User: The target is an SsgA family sporulation/cell division regulator from Streptomyces.

Target sequence: MPGIVQKSTDARLIASRLRRSVPVTLRYEEADPLAVHLGFPSEATLDETPITWTFSRDLLERGLAAPAGRGDVHIWPGGPERTVIEFDAPQGRALVEFDETSLRRFLGRTEEAVPPGEEDVTGEVDRGLAEILGSGEGSTPSP

Starting minibinder: MKKFFYYFFFFKKPNSPKDKFIYLLRKAFAVGEKIQERFIKKLVERIAENEKLEKLLEELAKELSGQDKEMAEFILEEVKKYKSQ

In silico complex, binder last:
């Protein structure tokens, strides 16, 4: 509960020839306040491994209201109470349909936890740069 | 201030210094205008204070393409401006 907003929702995969509904985990961490995470179970992926897709919280908010996205992630209203998220990256492509109300409730709870505009920007920058300087510079990855 | 509405996507947690830098850049440019301005200002200040970070950003700007390259080049230019004050 502290620092995490999480819920499960059913989503419909609209991949080219497969149409199925799978439970997707929606997750938000106050320690990573600019991002949202969508967890897909192994049965929903082609290689049968679980996948987490991470993208901007701001993109989710914009895409619920109108078509949004200029990169690997596009989000738009797919009709009454429906939202479509398209992932188009070198790792693969997918189309996923969500219940709009479920996404809005999730987003609302993240905004109660960390209001938009109140994200700790200095903390984000300092943590991010410290990780670049300290954790990956060949000091730790070797046994 | 130049506006990018870049939308970051990572399949898994970034694990190299370069991937972590790309993640941070994408995050900075994937936020609303007011937060973006504050984020970029702080990022520029911190990089200007650390030559190792500036060198790494220069390397990224040479290696990257597309919007990632544009973001890296934008920040690098702002660092140069900051240091000229």
């Amino acid at each position: 509960m502290p620092g995490i907003v999480q819920k499960s929702t059913d989503a419909r995969l609209i991949a080219s020839r497969l149409r199925r509904s799978v439970p997707v985990t929606l997750r938000y961490e106050e320690a990573d306040p600019l991002a949202v995470h969508l967890g897909f179970p192994s049965e929903a992926t082609l290689d049968e491994t679980p996948i987490t897709w991470t993208f901007s919280r701001d993109l989710l908010e914009r895409g619920l209201a109108a078509p949004a996205g200029r990169g690997d992630v596009h989000i738009w209203p797919g009709g009454p109470e429906r939202t479509v998220i398209e992932f188009d990256a070198p790792q693969g492509r997918a189309l996923v349909e969500f219940d709009e109300t479920s996404l809005r409730r999730f987003l609302g709870r993240t905004e109660e936890a960390v209001p938009p505009g109140e994200e700790d920007v200095t903390g984000e920058v300092d943590r991010g740069l410290a990780e670049i300087l300290g954790s990956g510079e060949g000091s730790t990855p070797s046994p | 201030m130049k506006k990018f509405f870049y939308y970051f996507f990572f399949f898994k947690k970034p694990n190299s210094p370069k991937d972590k830098f790309i993640y941070l850049l994408r995050k900075a440019f994937a936020v609303g205008e007011k937060i973006q301005e504050r984020f970029i200002k702080k990022l520029v200040e911190r990089i200007a204070e650390n030559e190792k970070l500036e060198k790494l950003l220069e390397e990224l700007a040479k290696e990257l393409s597309g919007q990632d390259k544009e973001m890296a080049e934008f920040i690098l230019e702002e660092v140069k401006k900051y240091k000229s004050q």

Expert: All structures and outcomes here are computed predictions, untested by experiment.

User: In the binder's first loop, F5 has no steady contact and F8 grazes target T54. Does F5Y+F8W make predicted binding better or worse?

Expert: Neither; it looks about equal. Y5 meets target R70 and W8 packs against A35, T54 and F55, but binder Y23 loses its hydrogen bond to D32, perhaps offsetting that.

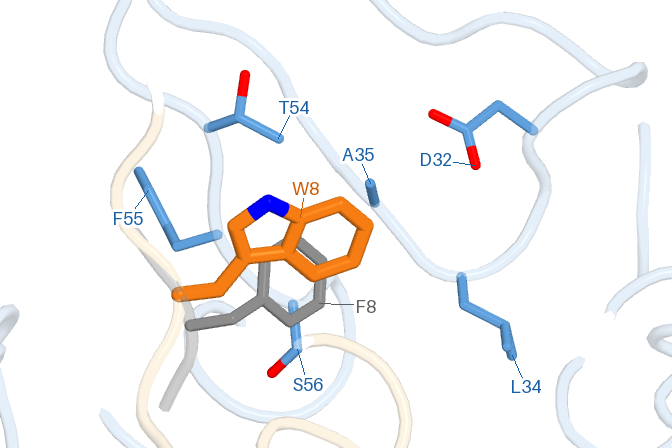
F8W near target A35, T54 and F55, with the old side chain gray, the new orange and the target blue. Throughout, dashed lines are the polar contacts of just the one model drawn; the text goes by what most predictions agree on, which may be fewer bonds.

User: Helix 1's F21 touches target I132; helix 2's R46 salt-bridges D126 and touches L129. Would you expect F21L+R46Y to destabilise the complex?

Expert: No, predicted stability holds. L21 keeps I132, Y46 lies against D126 and L129, and binder K42 takes over the salt bridge, possibly compensating.

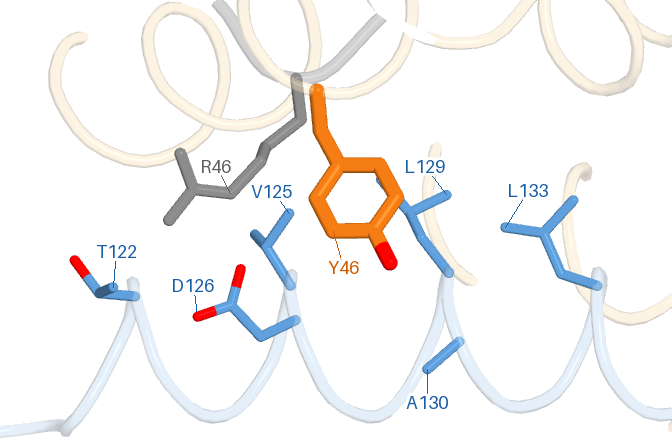
R46Y near target D126 and L129.

User: Helix 2's L43 contacts target V125 and L129. True or false: F5Y+F21L+L43A weakens predicted binding.

Expert: False; it barely shifts. Y5 brushes R70, L21 keeps I132, and A43 only skims V125, so leucine's bulk seems dispensable here.

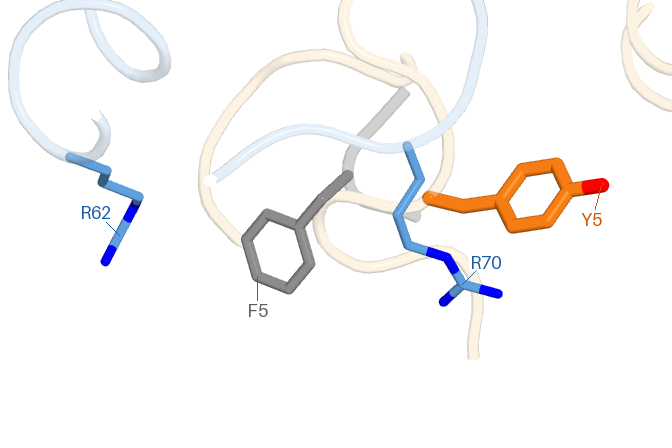
F5Y near target R62 and R70.

User: Helix 3's L53 rests on target L129, I132 and L133. Is L53F expected to increase affinity?

Expert: No change is expected. F53 loses I132, while the binder shifts and its F9 forms a backbone hydrogen bond with T54, apparently an even trade.

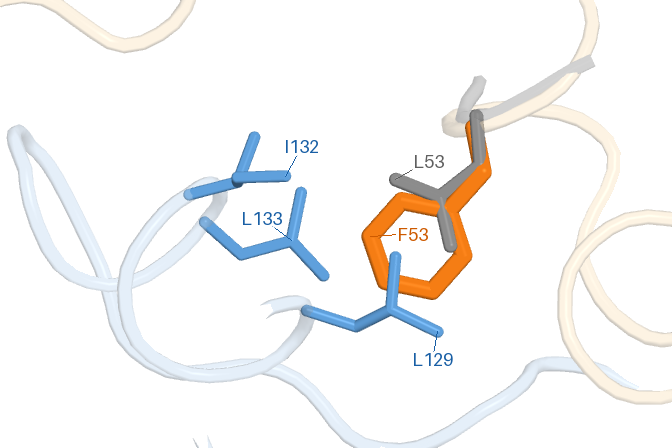
L53F near target L129, I132 and L133.

User: Helix 1's K27 salt-bridges target D32 and E124, and helix 2's F39 covers L34, V121, E124 and V125. Determine whether predicted binding rises after K27M+F39N+R46E.

Expert: No, it falls. The pose moves, M27 and E46 lose their salt bridges, and N39 retains only V125. Poorer charge pairing and hydrophobic coverage may both contribute.

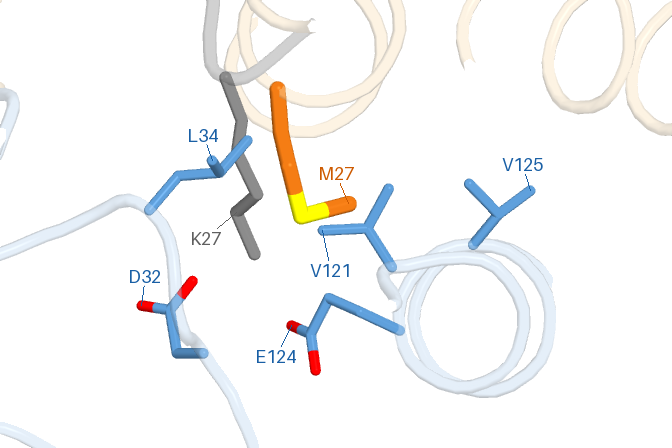
K27M near target D32, L34 and E124.

User: With F21 on target I132 and K27 between D32 and E124, is F21W+K27Y predicted to bind better or worse?

Expert: About equally, by prediction. W21 adds L129, and Y27 hydrogen-bonds to both acids, suggesting that a neutral donor can replace the charge.

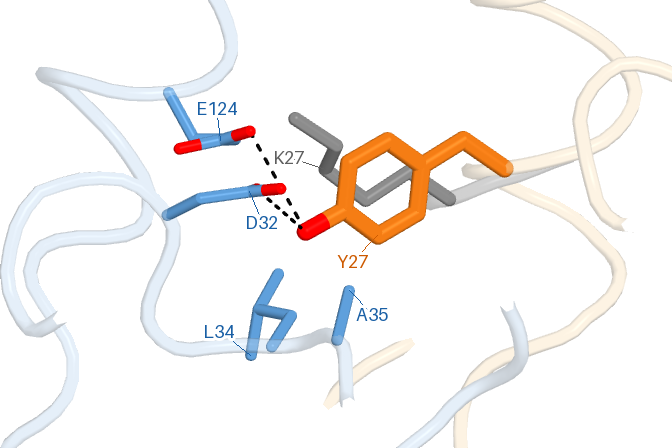
K27Y near target D32, L34 and E124.

User: Loop residue N50 grazes target L133, beside L53's patch. Would you expect N50F+L53M to destabilise the complex?

Expert: No, it is likely stabilised, and this mutant becomes the baseline. F50 packs on L133, M53 keeps L129, I132 and L133, and F9's backbone bonds to T54. An aromatic ring and a flexible methionine plausibly suit this greasy surface, though their contributions cannot be separated.

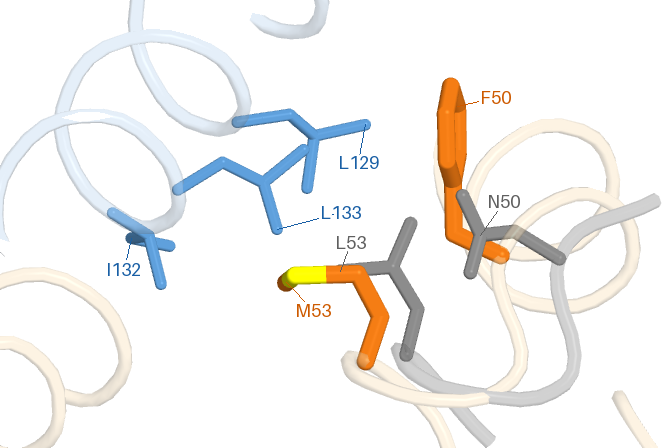
N50F+L53M near target L129, I132 and L133.

User: In the loops, F8 now touches target T54 and F55; F11 touches I51, W53 and Q91; and I35 touches G117. True or false: F8S+F11P+I35T weakens predicted binding.

Expert: False; it hardly changes. The new residues make only glancing contacts, but the binder shifts, its L43 and I47 reach L129, and its G32 backbone bonds to D58, possibly compensating.

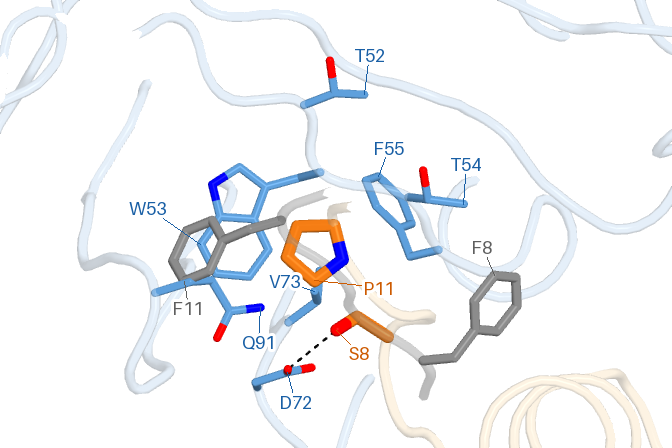
F8S+F11P near target T52, W53, T54 and D72.

User: Loop residue F10 skims target T52, W53 and T54, and helix 1's A30 backbone bonds to S56. Is F10H+A30I expected to increase affinity?

Expert: No, a decrease is expected. The pose shifts, I30 loses that bond, H10 barely reaches P50 and T52, and binder F11 leaves I51 and Q91. The fit along the target's strands probably suffers.

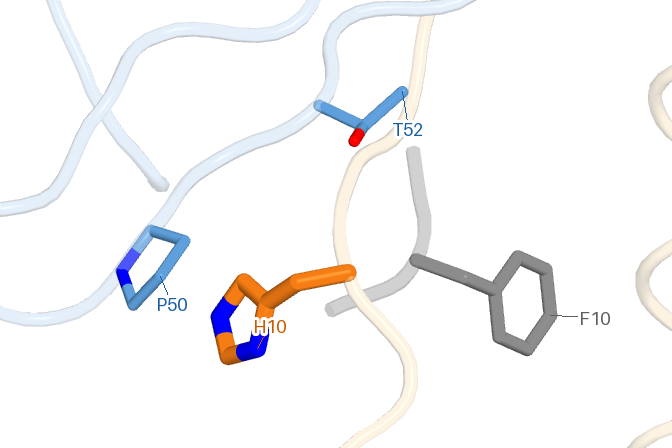
F10H near target P50 and T52, with the old binder overlaid on the new pose.

User: Loop residues F5 and G32 graze target R70 and D58, respectively. Determine whether predicted binding rises after F5Y+G32S.

Expert: No, it stays flat. Both contacts remain slight, so the added hydroxyls seem to contribute little.

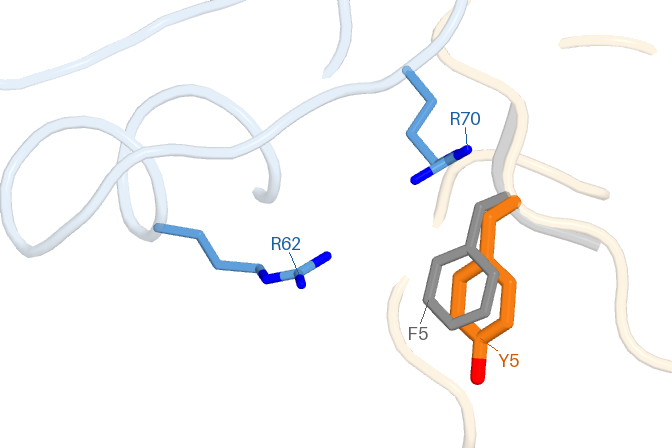
F5Y near target R62 and R70.

User: F11 lies on target I51, W53 and Q91, and I35 on G117. Does F11L+I35Y leave predicted binding better or worse?

Expert: Neither. L11 keeps only I51, while Y35 packs against L34 and hydrogen-bonds to E119. Gains and losses may cancel.

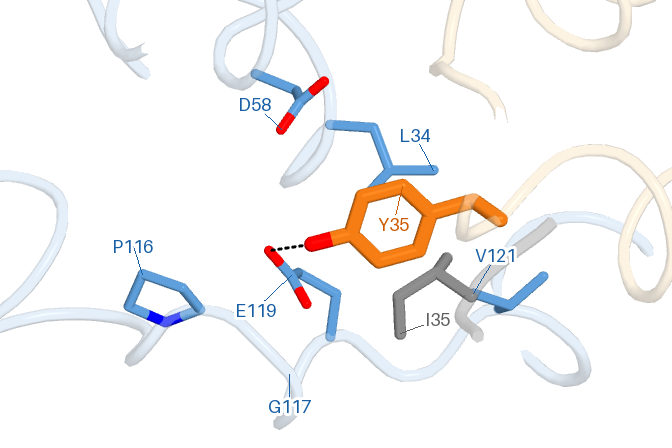
I35Y near target L34 and E119.

User: In helix 1, P17 touches target S135 and R26 has no steady partner; R46 still pairs with D126. Would you expect P17S+R26N+R46M to destabilise the complex?

Expert: Yes, it is likely destabilised. S17 bonds to I132's backbone, N26 stays free, and M46 touches V125 and L129 without the salt bridge. That loss may matter, as may the loss of F9's backbone bond to T54.

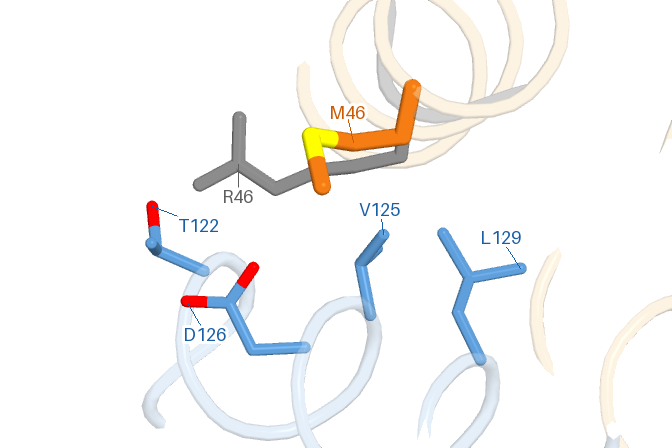
R46M near target V125, D126 and L129.

User: Loop residue V31 rests on target L34, while F5 and G32 graze R70 and D58. True or false: F5Y+V31A+G32S weakens predicted binding.

Expert: False, predicted binding strengthens, giving a new baseline. A31 barely meets L34, while Y5 packs against R70 and S32 against D58. Since F5Y+G32S alone was neutral, V31A tips the balance, perhaps by letting the loop settle closer.

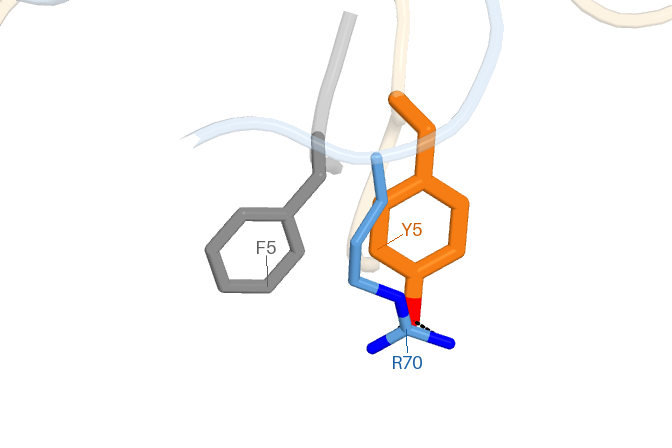
F5Y near target R70, with the old binder overlaid on the new pose.

User: A30 now only brushes target S56. Is A30T expected to increase affinity?

Expert: Yes, an increase is expected, and it joins the baseline. T30 merely skims S56 and D58, which explains little. The benefit may be indirect: binder K20 gains a salt bridge with E131, K27 reaches L34, and L43 reaches L129.

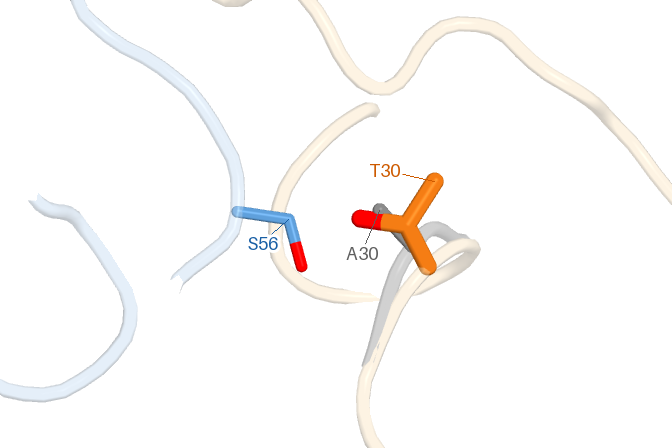
A30T near target S56.

User: F8 now nestles among target W53, D72, V73, F87 and A89, with a backbone bond to D72. Determine whether predicted binding rises after F8Y.

Expert: No, it falls. Y8 lies on F55 instead, and binder F9 loses A35 and S56. The largely hydrophobic pocket may reject a hydroxyl; the tolerated F8W and F8S came when F8 lay outside it.

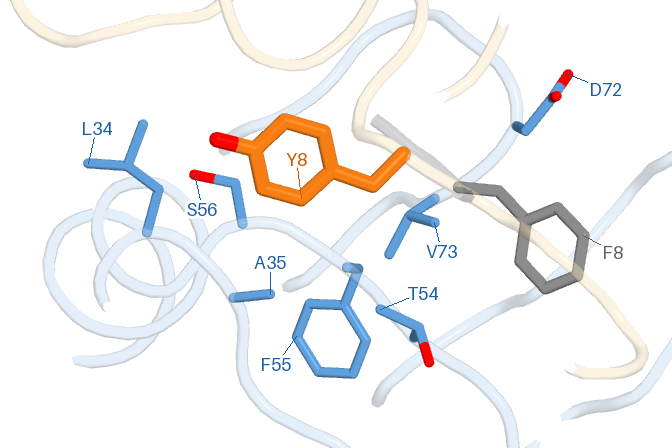
F8Y near target F55, D72 and V73.

User: Helix 1's L24 lies on target G128 and L129. Is L24I predicted to bind better or worse?

Expert: Neither; the prediction is about equal. I24 keeps only G128, suggesting that reaching L129 from here matters little.

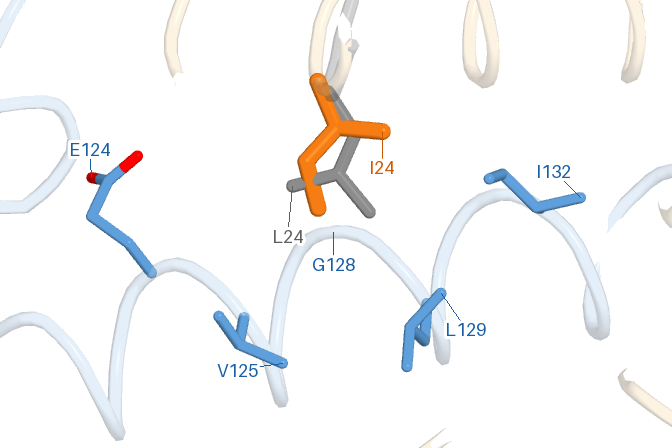
L24I near target G128 and L129.

User: Loop residue K34 touches target G117, and I35 now covers L34, G117, E119 and V121. Would you expect K34H+I35G to destabilise the complex?

Expert: Yes, a large loss of stability is predicted. H34 has no steady contact, G35 barely reaches V121, and binder F8 loses W53 and its bond to D72. Glycine probably leaves the patch uncovered and loosens the loop, though H34 may share the blame.

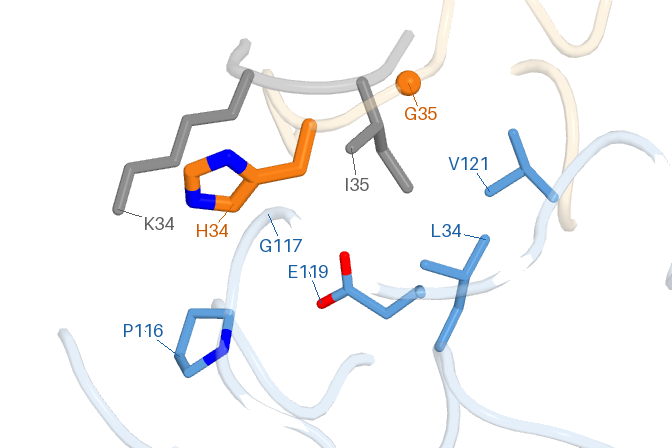
K34H+I35G near target L34, G117, E119 and V121.

User: F10 now pairs backbone to backbone with target T54. True or false: F10Y weakens predicted binding.

Expert: True, it is predicted to weaken. Y10 only grazes T52, W53 and T54, and the lost backbone bond is a plausible cause.

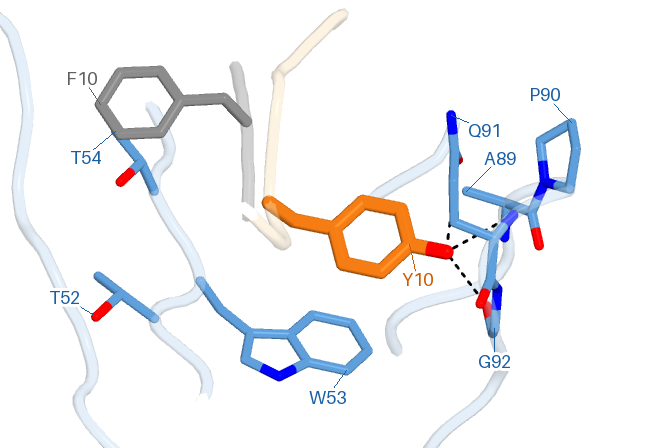
F10Y near target T52, W53 and T54.

User: I35 and F39 both cover target L34 and V121, and R46 pairs with D126. Is I35P+F39R+R46Y expected to increase affinity?

Expert: No, a large decrease is expected. P35 has no steady contact, R39 loses E124 and V125, and Y46 hydrogen-bonds to D126. R46Y was tolerated in an earlier mutant, so lost hydrophobic packing at 35 and 39 is the likelier cause.

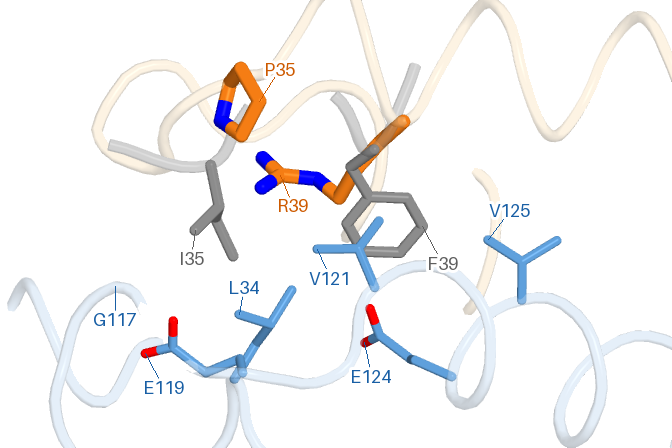
I35P+F39R near target L34, V121, E124 and V125.

User: Which design is best overall, and what does this target want?

Expert: The best carries F5Y+A30T+V31A+G32S+N50F+L53M and is predicted to bind far better than the start.

Its sequence: MKKFYYYFFFFKKPNSPKDKFIYLLRKAFTASEKIQERFIKKLVERIAEFEKMEKLLEELAKELSGQDKEMAEFILEEVKKYKSQ

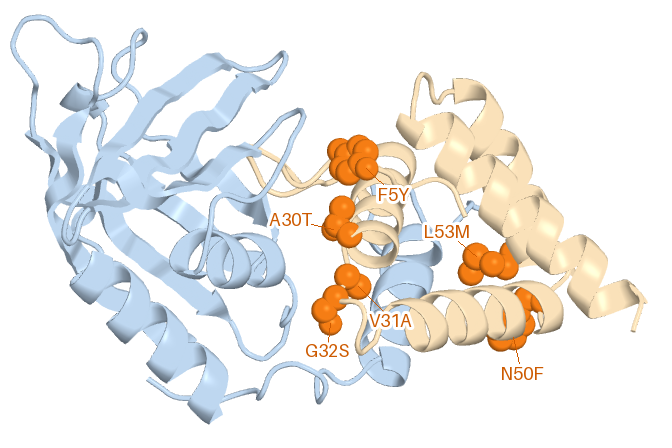
The final complex, with the target pale blue, the binder pale orange and changed side chains as orange spheres.

The predictions favor a binder loop running along the target's strands, with the backbones of Y7, F9 and F10 bonded to target S56 and T54, and F8 in the pocket by W53, V73 and F87. They favor hydrophobic side chains at binder 35 and 39 over target L34 and V121, and at 21, 24 and 53 along the target's G128–L133 stretch. Binder K20, K27 and R46 complement the acidic E131, D32, E124 and D126, although tyrosine is tolerated at 27 and 46. Alanine at 31 and threonine at 30 seem to help indirectly.

The predictions disfavor tyrosine at 8 or 10 once that loop is seated. Judging from combined substitutions, they also disfavor glycine or proline at 35, polar or charged residues at 39, and glutamate or methionine at 46.